The target is ADP-ribosylation/crystallin J1: MELFRPVGEKELELIKQAGWRSFPPRLPEQPIFYPVLNARYAGEIAGRWNTKDANSGFKGYVTRFAVEDEYISRFEPHQAGASYHMEYWIPAEELAEFNRHIVGEIEVIQTFE

The starting antibody Fv, with its heavy chain (HC) and light chain (LC) each numbered sequentially, is: VH: QVQLQESGPGLVKPSETLSLTCTVSGFSDGIHDDHWVRQAPGKGLEWLGVIYEDESTYYNTPFTSRLTISVDTSKNQFSLKLSSVTAADTAVYYCARENLRVGDHWGQGTLVTVSS VL: EIVLTQSPDFQSVTPKEKVTITCRASQSILLGLHWYQQKPDQSPKLLIKHAKVLVSGIPSRFSGSGSGTDFTLTINSLEAEDAATYYCQQYYSLPFTFGQGTKLEIK

The predicted pose of the binder on its target:
């Protein structure tokens, strides 16, 4: 299943250091990891939120990646807004397992400043 | 800073339509959802419904036949219409905006009394 | 619809004491819960988002814990200004719902 995640510059650097194969662990104040179901939604977050956020370095990146269908079927998507604002709520403690089910590399498909 | 202000009649007759407008001013940084919540005197909070940026809506089950939430982007406003009101609809009505990954902002609330 | 049940409904408390308010969901809502404070004649104010995350500008004496069905709001050293009604709210699934509220008064 193809998924997307908007990231800031710091998270992107950690993804790069991990060889483009995993997302970094969440901070204690980040109890949920939010992969999203479409590039449009990821682009809105990266372009509108990450570019205004100091911890993101005022830059936003849309990443694209795939996860195994059987693994992601354990979770239900949530509508966080409009009909295309679809995301998964992955508990932070599940992220290590989530990363092991990523297929191929995490790819940057769009950049915002 | 985002600010919300409810406006509309404070008195509505039974069987008529309650109509309120929320005016949004200030800067909004992101994706947002706009909500209506009410509170009957001495009672708790009751979520009424939401309107999203694509103008799709979701209404709480008791209100699906009577409630309409709409938006006027040219005026930075969203609105509530509640038809066929009774004394049970007397409440303070709040508008609120939830911004993704930021937080929320609430209006001050407006009391609407349903009385003949 | 997900029902949130708060406990207690009312508590009279002494300043500087630790206060605990609970919220129980009728089914698992993961971390999809907010805590609000409402003072008399004011709109609700968000204190804790995602069950555990303190909102910027809220005093550090407030904290949230729990996941799934059982959630707790804690005030570690109550101050007189904390006299208010507290609500939990779930945003895990539509329709969103509030708990019935917990009123705190100062002795």
């Amino acid at each position: 299943m193809e998924l997307f995640r908007p990231v800031g510059e710091k998270e992107l650097e950690l993804i790069k250091q991990a060889g483009w194969r995993s997302f970094p662990p969440r901070l204690p104040e980040q109890p949920i990891f939010y992969p999203v179901l479409n590039a449009r939604y990821a682009g809105e977050i990266a372009g509108r939120w990450n570019t205004k956020d100091a911890n993101s370095g005022f830059k936003g990146y849309v990443t694209r990646f795939a996860v195994e269908d059987e693994y992601i079927s354990r979770f239900e998507p949530h509508q966080a807004g409009a009909s295309y604002h679809m995301e998964y709520w992955i508990p932070a403690e599940e992220l290590a397992e989530f990363n092991r089910h990523i297929v191929g590399e995490i790819e940057v498909i769009q950049t915002f400043e | 800073q985002v600010q919300l202000q409810e406006s509309g009649p404070g008195l509505v007759k039974p069987s008529e339509t309650l109509s309120l407008t929320c005016t949004v001013s200030g800067f909004s940084d992101g994706i947002h959802d706009d909500h209506w919540v009410r509170q009957a005197p001495g009672k708790g909070l009751e979520w009424l419904g939401v309107i999203y940026e694509d103008e799709s809506t979701y209404y709480n089950t008791p209100f699906t036949s009577r409630l309409t939430i709409s938006v006027d982007t040219s005026k930075n406003q969203f609105s509530l219409k509640l038809s066929s009101v009774t004394a049970a609809d007397t409440a303070v009505y709040y508008c609120a905006r939830e911004n993704l990954r930021v937080g929320d902002h609430w209006g001050q609330g407006t009391l609407v009394t349903v009385s003949s | 619809e997900i029902v949130l049940t708060q406990s207690p409904d009312f508590q009279s408390v002494t300043p500087k004491e630790k206060v605990t308010i609970t919220c129980r969901a009728s089914q698992s809502i993961l971390l999809g819960l907010h805590w609000y404070q409402q003072k008399p004649d004011q709109s609700p104010k968000l204190l804790i988002k995602h069950a555990k995350v303190l909102v910027s500008g809220i005093p550090s004496r407030f904290s949230g814990s729990g996941s799934g069905t059982d959630f707790t709001l804690t005030i570690n050293s109550l101050e007189a200004e904390d006299a208010a009604t507290y609500y939990c709210q779930q945003y895990y699934s539509l329709p969103f719902t509030f708990g019935q509220g917990t009123k705190l008064e100062i002795k």

All structures and binding effects described here are computed, not measured.

The first mutant is HC D54Q, and predicted binding to the target drops. The aspartate sits in CDR-H2 and rests against target A82, whereas with glutamine the complex cannot be placed with confidence. The extra length or the lost charge may suit this target loop poorly, but there are no reliable new contacts to tell us which. We keep D54.

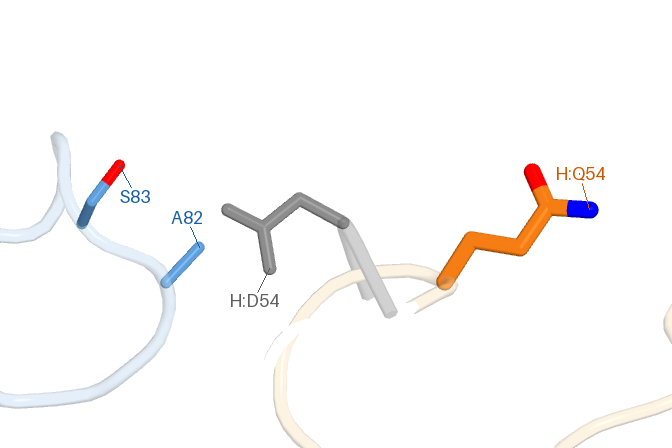
HC D54Q, laid onto the earlier design's pose, with the old side chain in gray, the new one in orange, and target A82 and S83 in blue. In every panel, a dashed line is a polar contact in that particular model; some don't hold up in repeat predictions, and the text doesn't count them.

The LC Y91W mutant is expected to bind less tightly than the starting design. This CDR-L3 tyrosine lies against target W89, and putting tryptophan there leaves the binding mode uncertain. Both residues are aromatic, so my guess is that the larger indole does not fit the space the phenol occupies. The tyrosine stays.

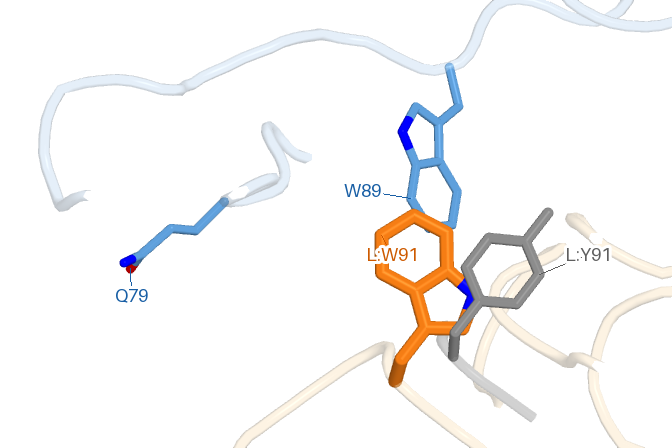
LC Y91W, shown with target Q79 and W89.

With HC Y52Q, the modelled complex seems more loosely bound. In CDR-H2, the tyrosine covers target G81 and A82, a stretch with so little side chain that a flat ring can come close to the backbone. The glutamine mutant has no dependable pose, plausibly because a flexible amide cannot supply that broad surface. The starting design remains the best so far.

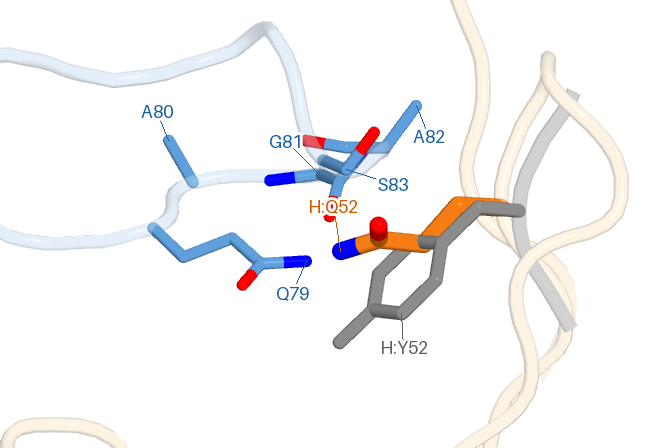
HC Y52Q, laid onto the earlier design's pose, with target Q79, A80, G81, A82 and S83.

Binding after HC D54L is predicted to be weaker. One might expect leucine to suit the methyl group of target A82, which the aspartate touches, but no convincing arrangement emerges. Glutamine and leucine are both larger than aspartate and both neutral, which suggests that this position prefers a short or acidic side chain. D54 is again retained.

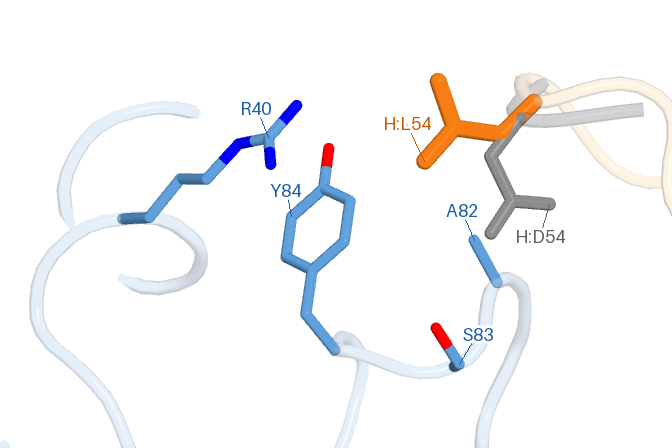
HC D54L, shown with target R40, A82, S83 and Y84.

The HC G30T mutant should, by prediction, bind more tightly than the starting design. This CDR-H1 residue hydrogen-bonds through its backbone to R48, in a helical part of the target, both before and after the substitution, so the contacts do not explain the gain. Threonine is much less flexible than glycine and may help hold the loop in its binding conformation. We carry G30T forward.

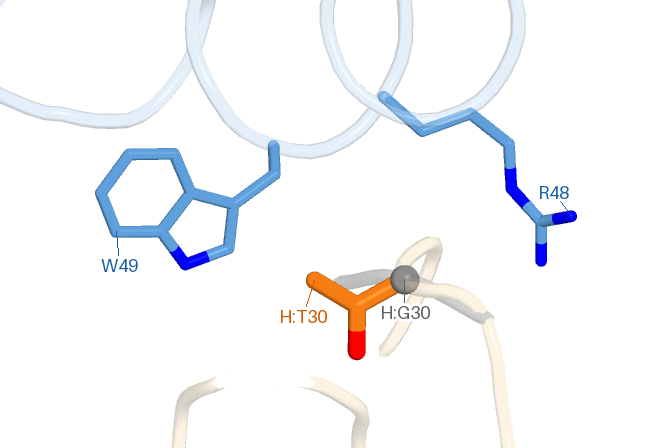
HC G30T, shown with target R48 and W49.

With HC R101E, the computed complex seems far more loosely bound than the best design so far. The CDR-H3 arginine forms a salt bridge with target E87 and lies against target Y34 and W49. With glutamate, the antibody no longer docks in a well-defined way. The likely cause is the charge reversal, which would put two carboxylates together and also remove a long side chain that pairs well with aromatic rings. R101 stays.

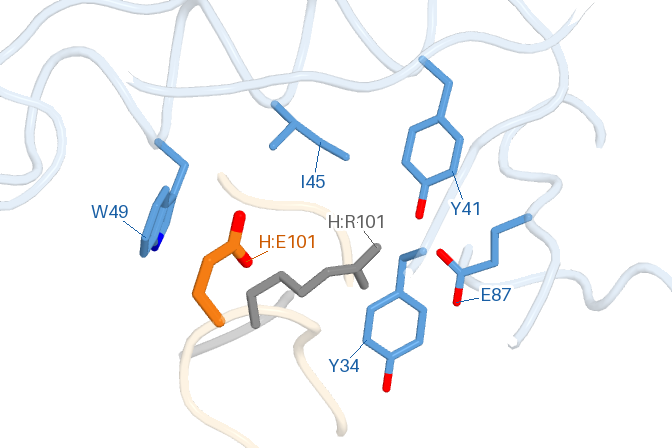
HC R101E, shown with target Y34, Y41, I45, W49 and E87.

Predicted binding after LC G32Y is reduced. The CDR-L1 glycine only grazes target W89, while tyrosine engages both I32 and W89 of the target, and LC H50 picks up target P31. The added contact evidently does not pay for itself. A ring here may crowd the site or strain a loop that relies on glycine, so the substitution is dropped.

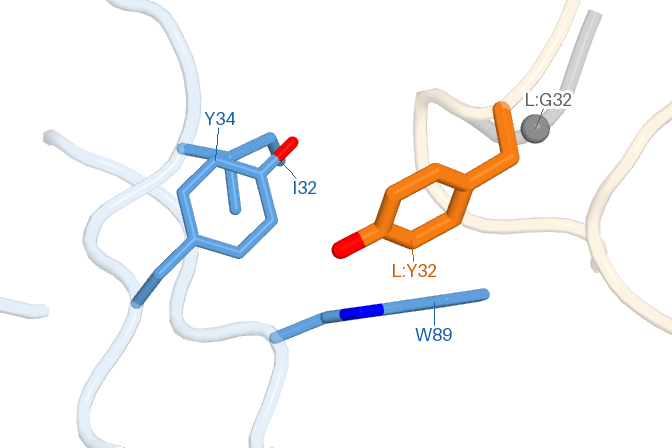
LC G32Y, shown with target I32, Y34 and W89.

The LC G32K mutant is expected to bind much less tightly than the best design so far. In place of glycine's glancing contact with target W89, we get a complex whose geometry is unresolved. Lysine would bring both bulk and a charge next to a hydrophobic patch, which could be why it fares worse than tyrosine. We keep the glycine.

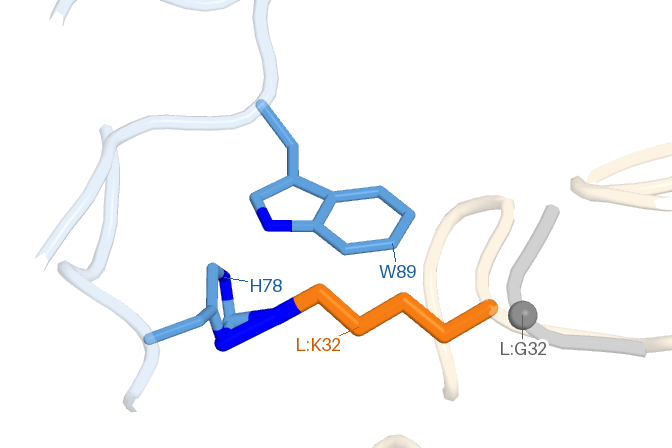
LC G32K, shown with target H78 and W89.

With HC G103I, the modelled complex seems more tightly bound. Neither residue makes a lasting contact with the target from this CDR-H3 position. The changes appear elsewhere, as HC L100 gains target W49 and LC K52 gains target P31. I read this as an indirect effect, in which a branched residue stiffens or repositions CDR-H3 and adjusts how the Fv sits. G103I joins G30T.

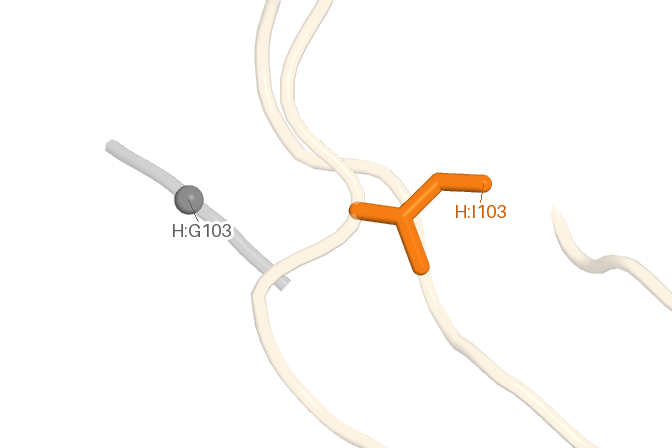
HC G103I, with the old binder laid onto the new pose and no target residue near enough to draw.

Computed binding after HC D33S is essentially unchanged. The CDR-H1 aspartate just brushes target A80 and G81, and serine makes no persistent contact. Meanwhile HC I31 gains target Y41 and HC L100 loses target I45, changes that may offset each other. The carboxylate seems to matter little, but with no advantage to serine, the best design so far keeps D33.

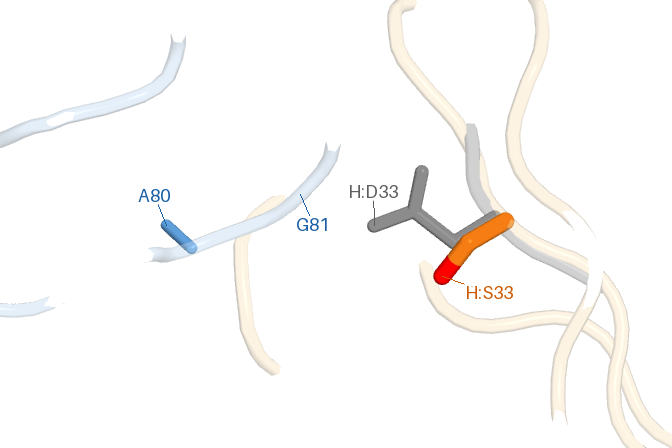
HC D33S, shown with target A80 and G81.

The HC Y52F mutant is predicted to bind more tightly than the best design so far. Phenylalanine covers target G81 and A82 just as tyrosine does. Around it, HC E53 gains target H85, and HC I31 trades target I45 for Y41. Taken with the glutamine result, this suggests that the ring is the useful part, while the hydroxyl may cost something to remove from water. Y52F is carried forward.

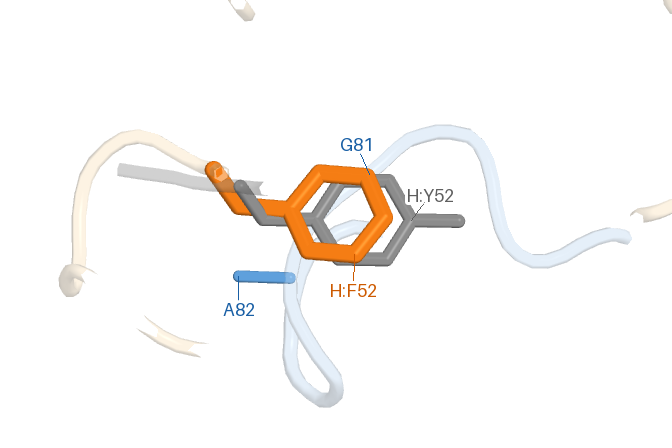
HC Y52F, shown with target G81 and A82.

With HC E53W, the predicted complex seems more tightly bound. The CDR-H2 glutamate forms a salt bridge with target R48 and touches target H85, and tryptophan gives up both interactions to lie against R48. HC D54 gains target Y84, while HC T30 loses its backbone hydrogen bond to target R48 and HC I31 loses target Y41. An indole against an arginine offers broad packing and possibly a cation–π interaction, which may outweigh an ion pair that competes with water. We keep W53.

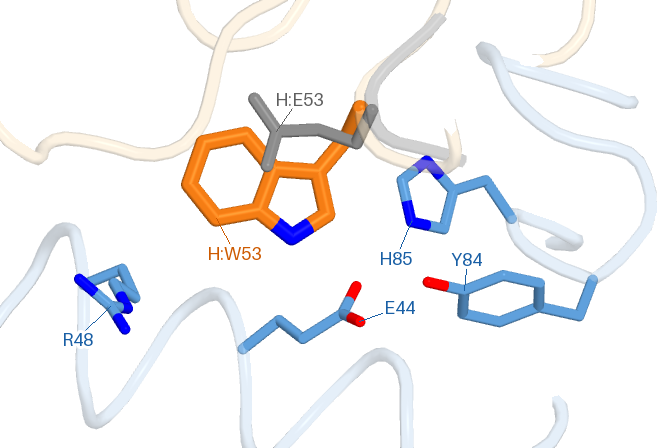
HC E53W, shown with target E44, R48, Y84 and H85.

Binding after HC F52K is predicted to fall sharply. Lysine still touches target G81 and adds a hydrogen bond to the backbone of target A80, but the ring's contact with target A82 is gone. Its neighbours shift too: HC W53 leaves target R48 for Y41, and HC D54 loses target A82 and Y84. New contacts from HC T30 to target K52 and from HC I31 to target W49 do not compensate. The ring appears to seat the whole of CDR-H2, and F52 stays.

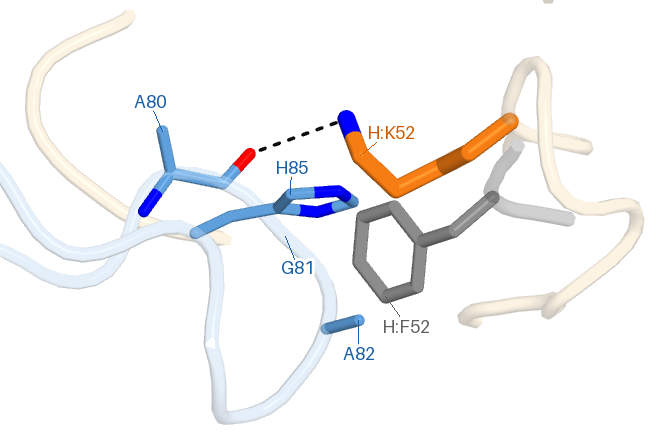
HC F52K, shown with target A80, G81, A82 and H85.

The HC I31Y mutant is expected to bind far less tightly than the best design so far. At this CDR-H1 position, both residues contact target E44 and R48 and make a backbone-to-backbone hydrogen bond with R48. Elsewhere HC W53 gains target E44 and HC D54 loses target A82, which hardly accounts for so large a drop. The longer ring may simply fit badly against the helix. We retain isoleucine.

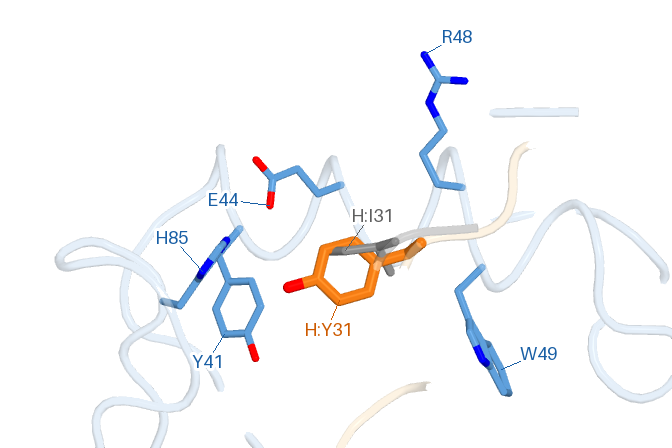
HC I31Y, shown with target Y41, E44, R48, W49 and H85.

With LC G32W, the modelled complex seems much more loosely bound. Where glycine scarcely reaches target W89, tryptophan presses against target I32 and W89, but LC L30 loses target W89 and LC L31 loses target P31. The indole appears to make its contacts at the expense of the neighbouring leucines. Together with tyrosine and lysine, this points to a position with little room, and the glycine stays.

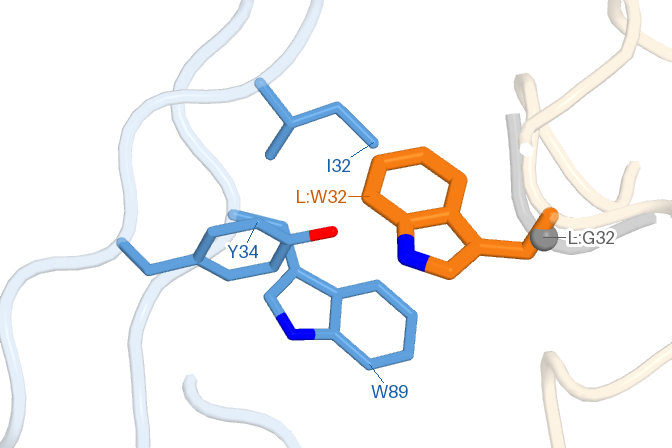
LC G32W, shown with target I32, Y34 and W89.

The best design of the series is HC G30T/Y52F/E53W/G103I with an unchanged LC, and it is predicted to bind far better than the start, through a confidently modelled interface: VH: QVQLQESGPGLVKPSETLSLTCTVSGFSDTIHDDHWVRQAPGKGLEWLGVIFWDESTYYNTPFTSRLTISVDTSKNQFSLKLSSVTAADTAVYYCARENLRVIDHWGQGTLVTVSS VL: EIVLTQSPDFQSVTPKEKVTITCRASQSILLGLHWYQQKPDQSPKLLIKHAKVLVSGIPSRFSGSGSGTDFTLTINSLEAEDAATYYCQQYYSLPFTFGQGTKLEIK

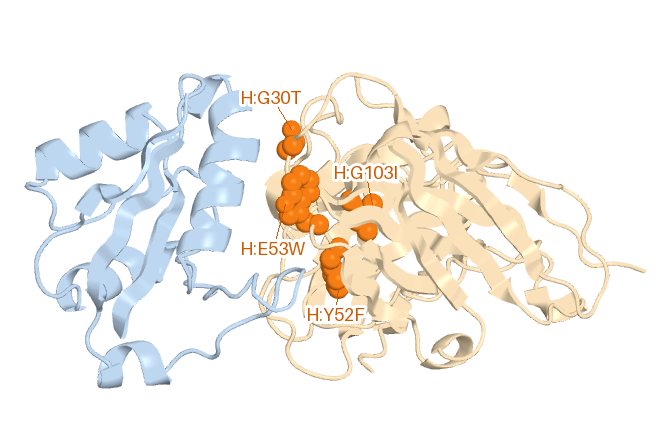
The whole final complex, with the target in pale blue, the binder in pale orange, and the side chains that differ from the start as orange spheres.

The predictions favor a binder that meets both the target's helical surface and its adjacent loops. On the helical side, they prefer tryptophan to glutamate at HC 53, against target R48, and isoleucine to tyrosine at HC 31, against target E44 and R48. HC D29 forms salt bridges with target R48 and K52, and HC L100 covers target I45 and W49, though neither position is varied here. Threonine at HC 30, which ends up against target W49, and isoleucine at HC 103 both do better than glycine, perhaps by steadying their loops.

Against the target's loops, the predictions favor a plain aromatic ring at HC 52 over target G81 and A82, aspartate at HC 54 beside target A82 and Y84, and arginine at HC 101 to pair with target E87. LC L30, Y91 and Y92 gather around target W89, while LC L31, K52 and V53 meet target P31. The things to avoid are flexible polar residues at HC 52, larger neutral ones at HC 54, an acid at HC 101, tryptophan at LC 91 and large side chains in place of LC G32, even when they add contacts.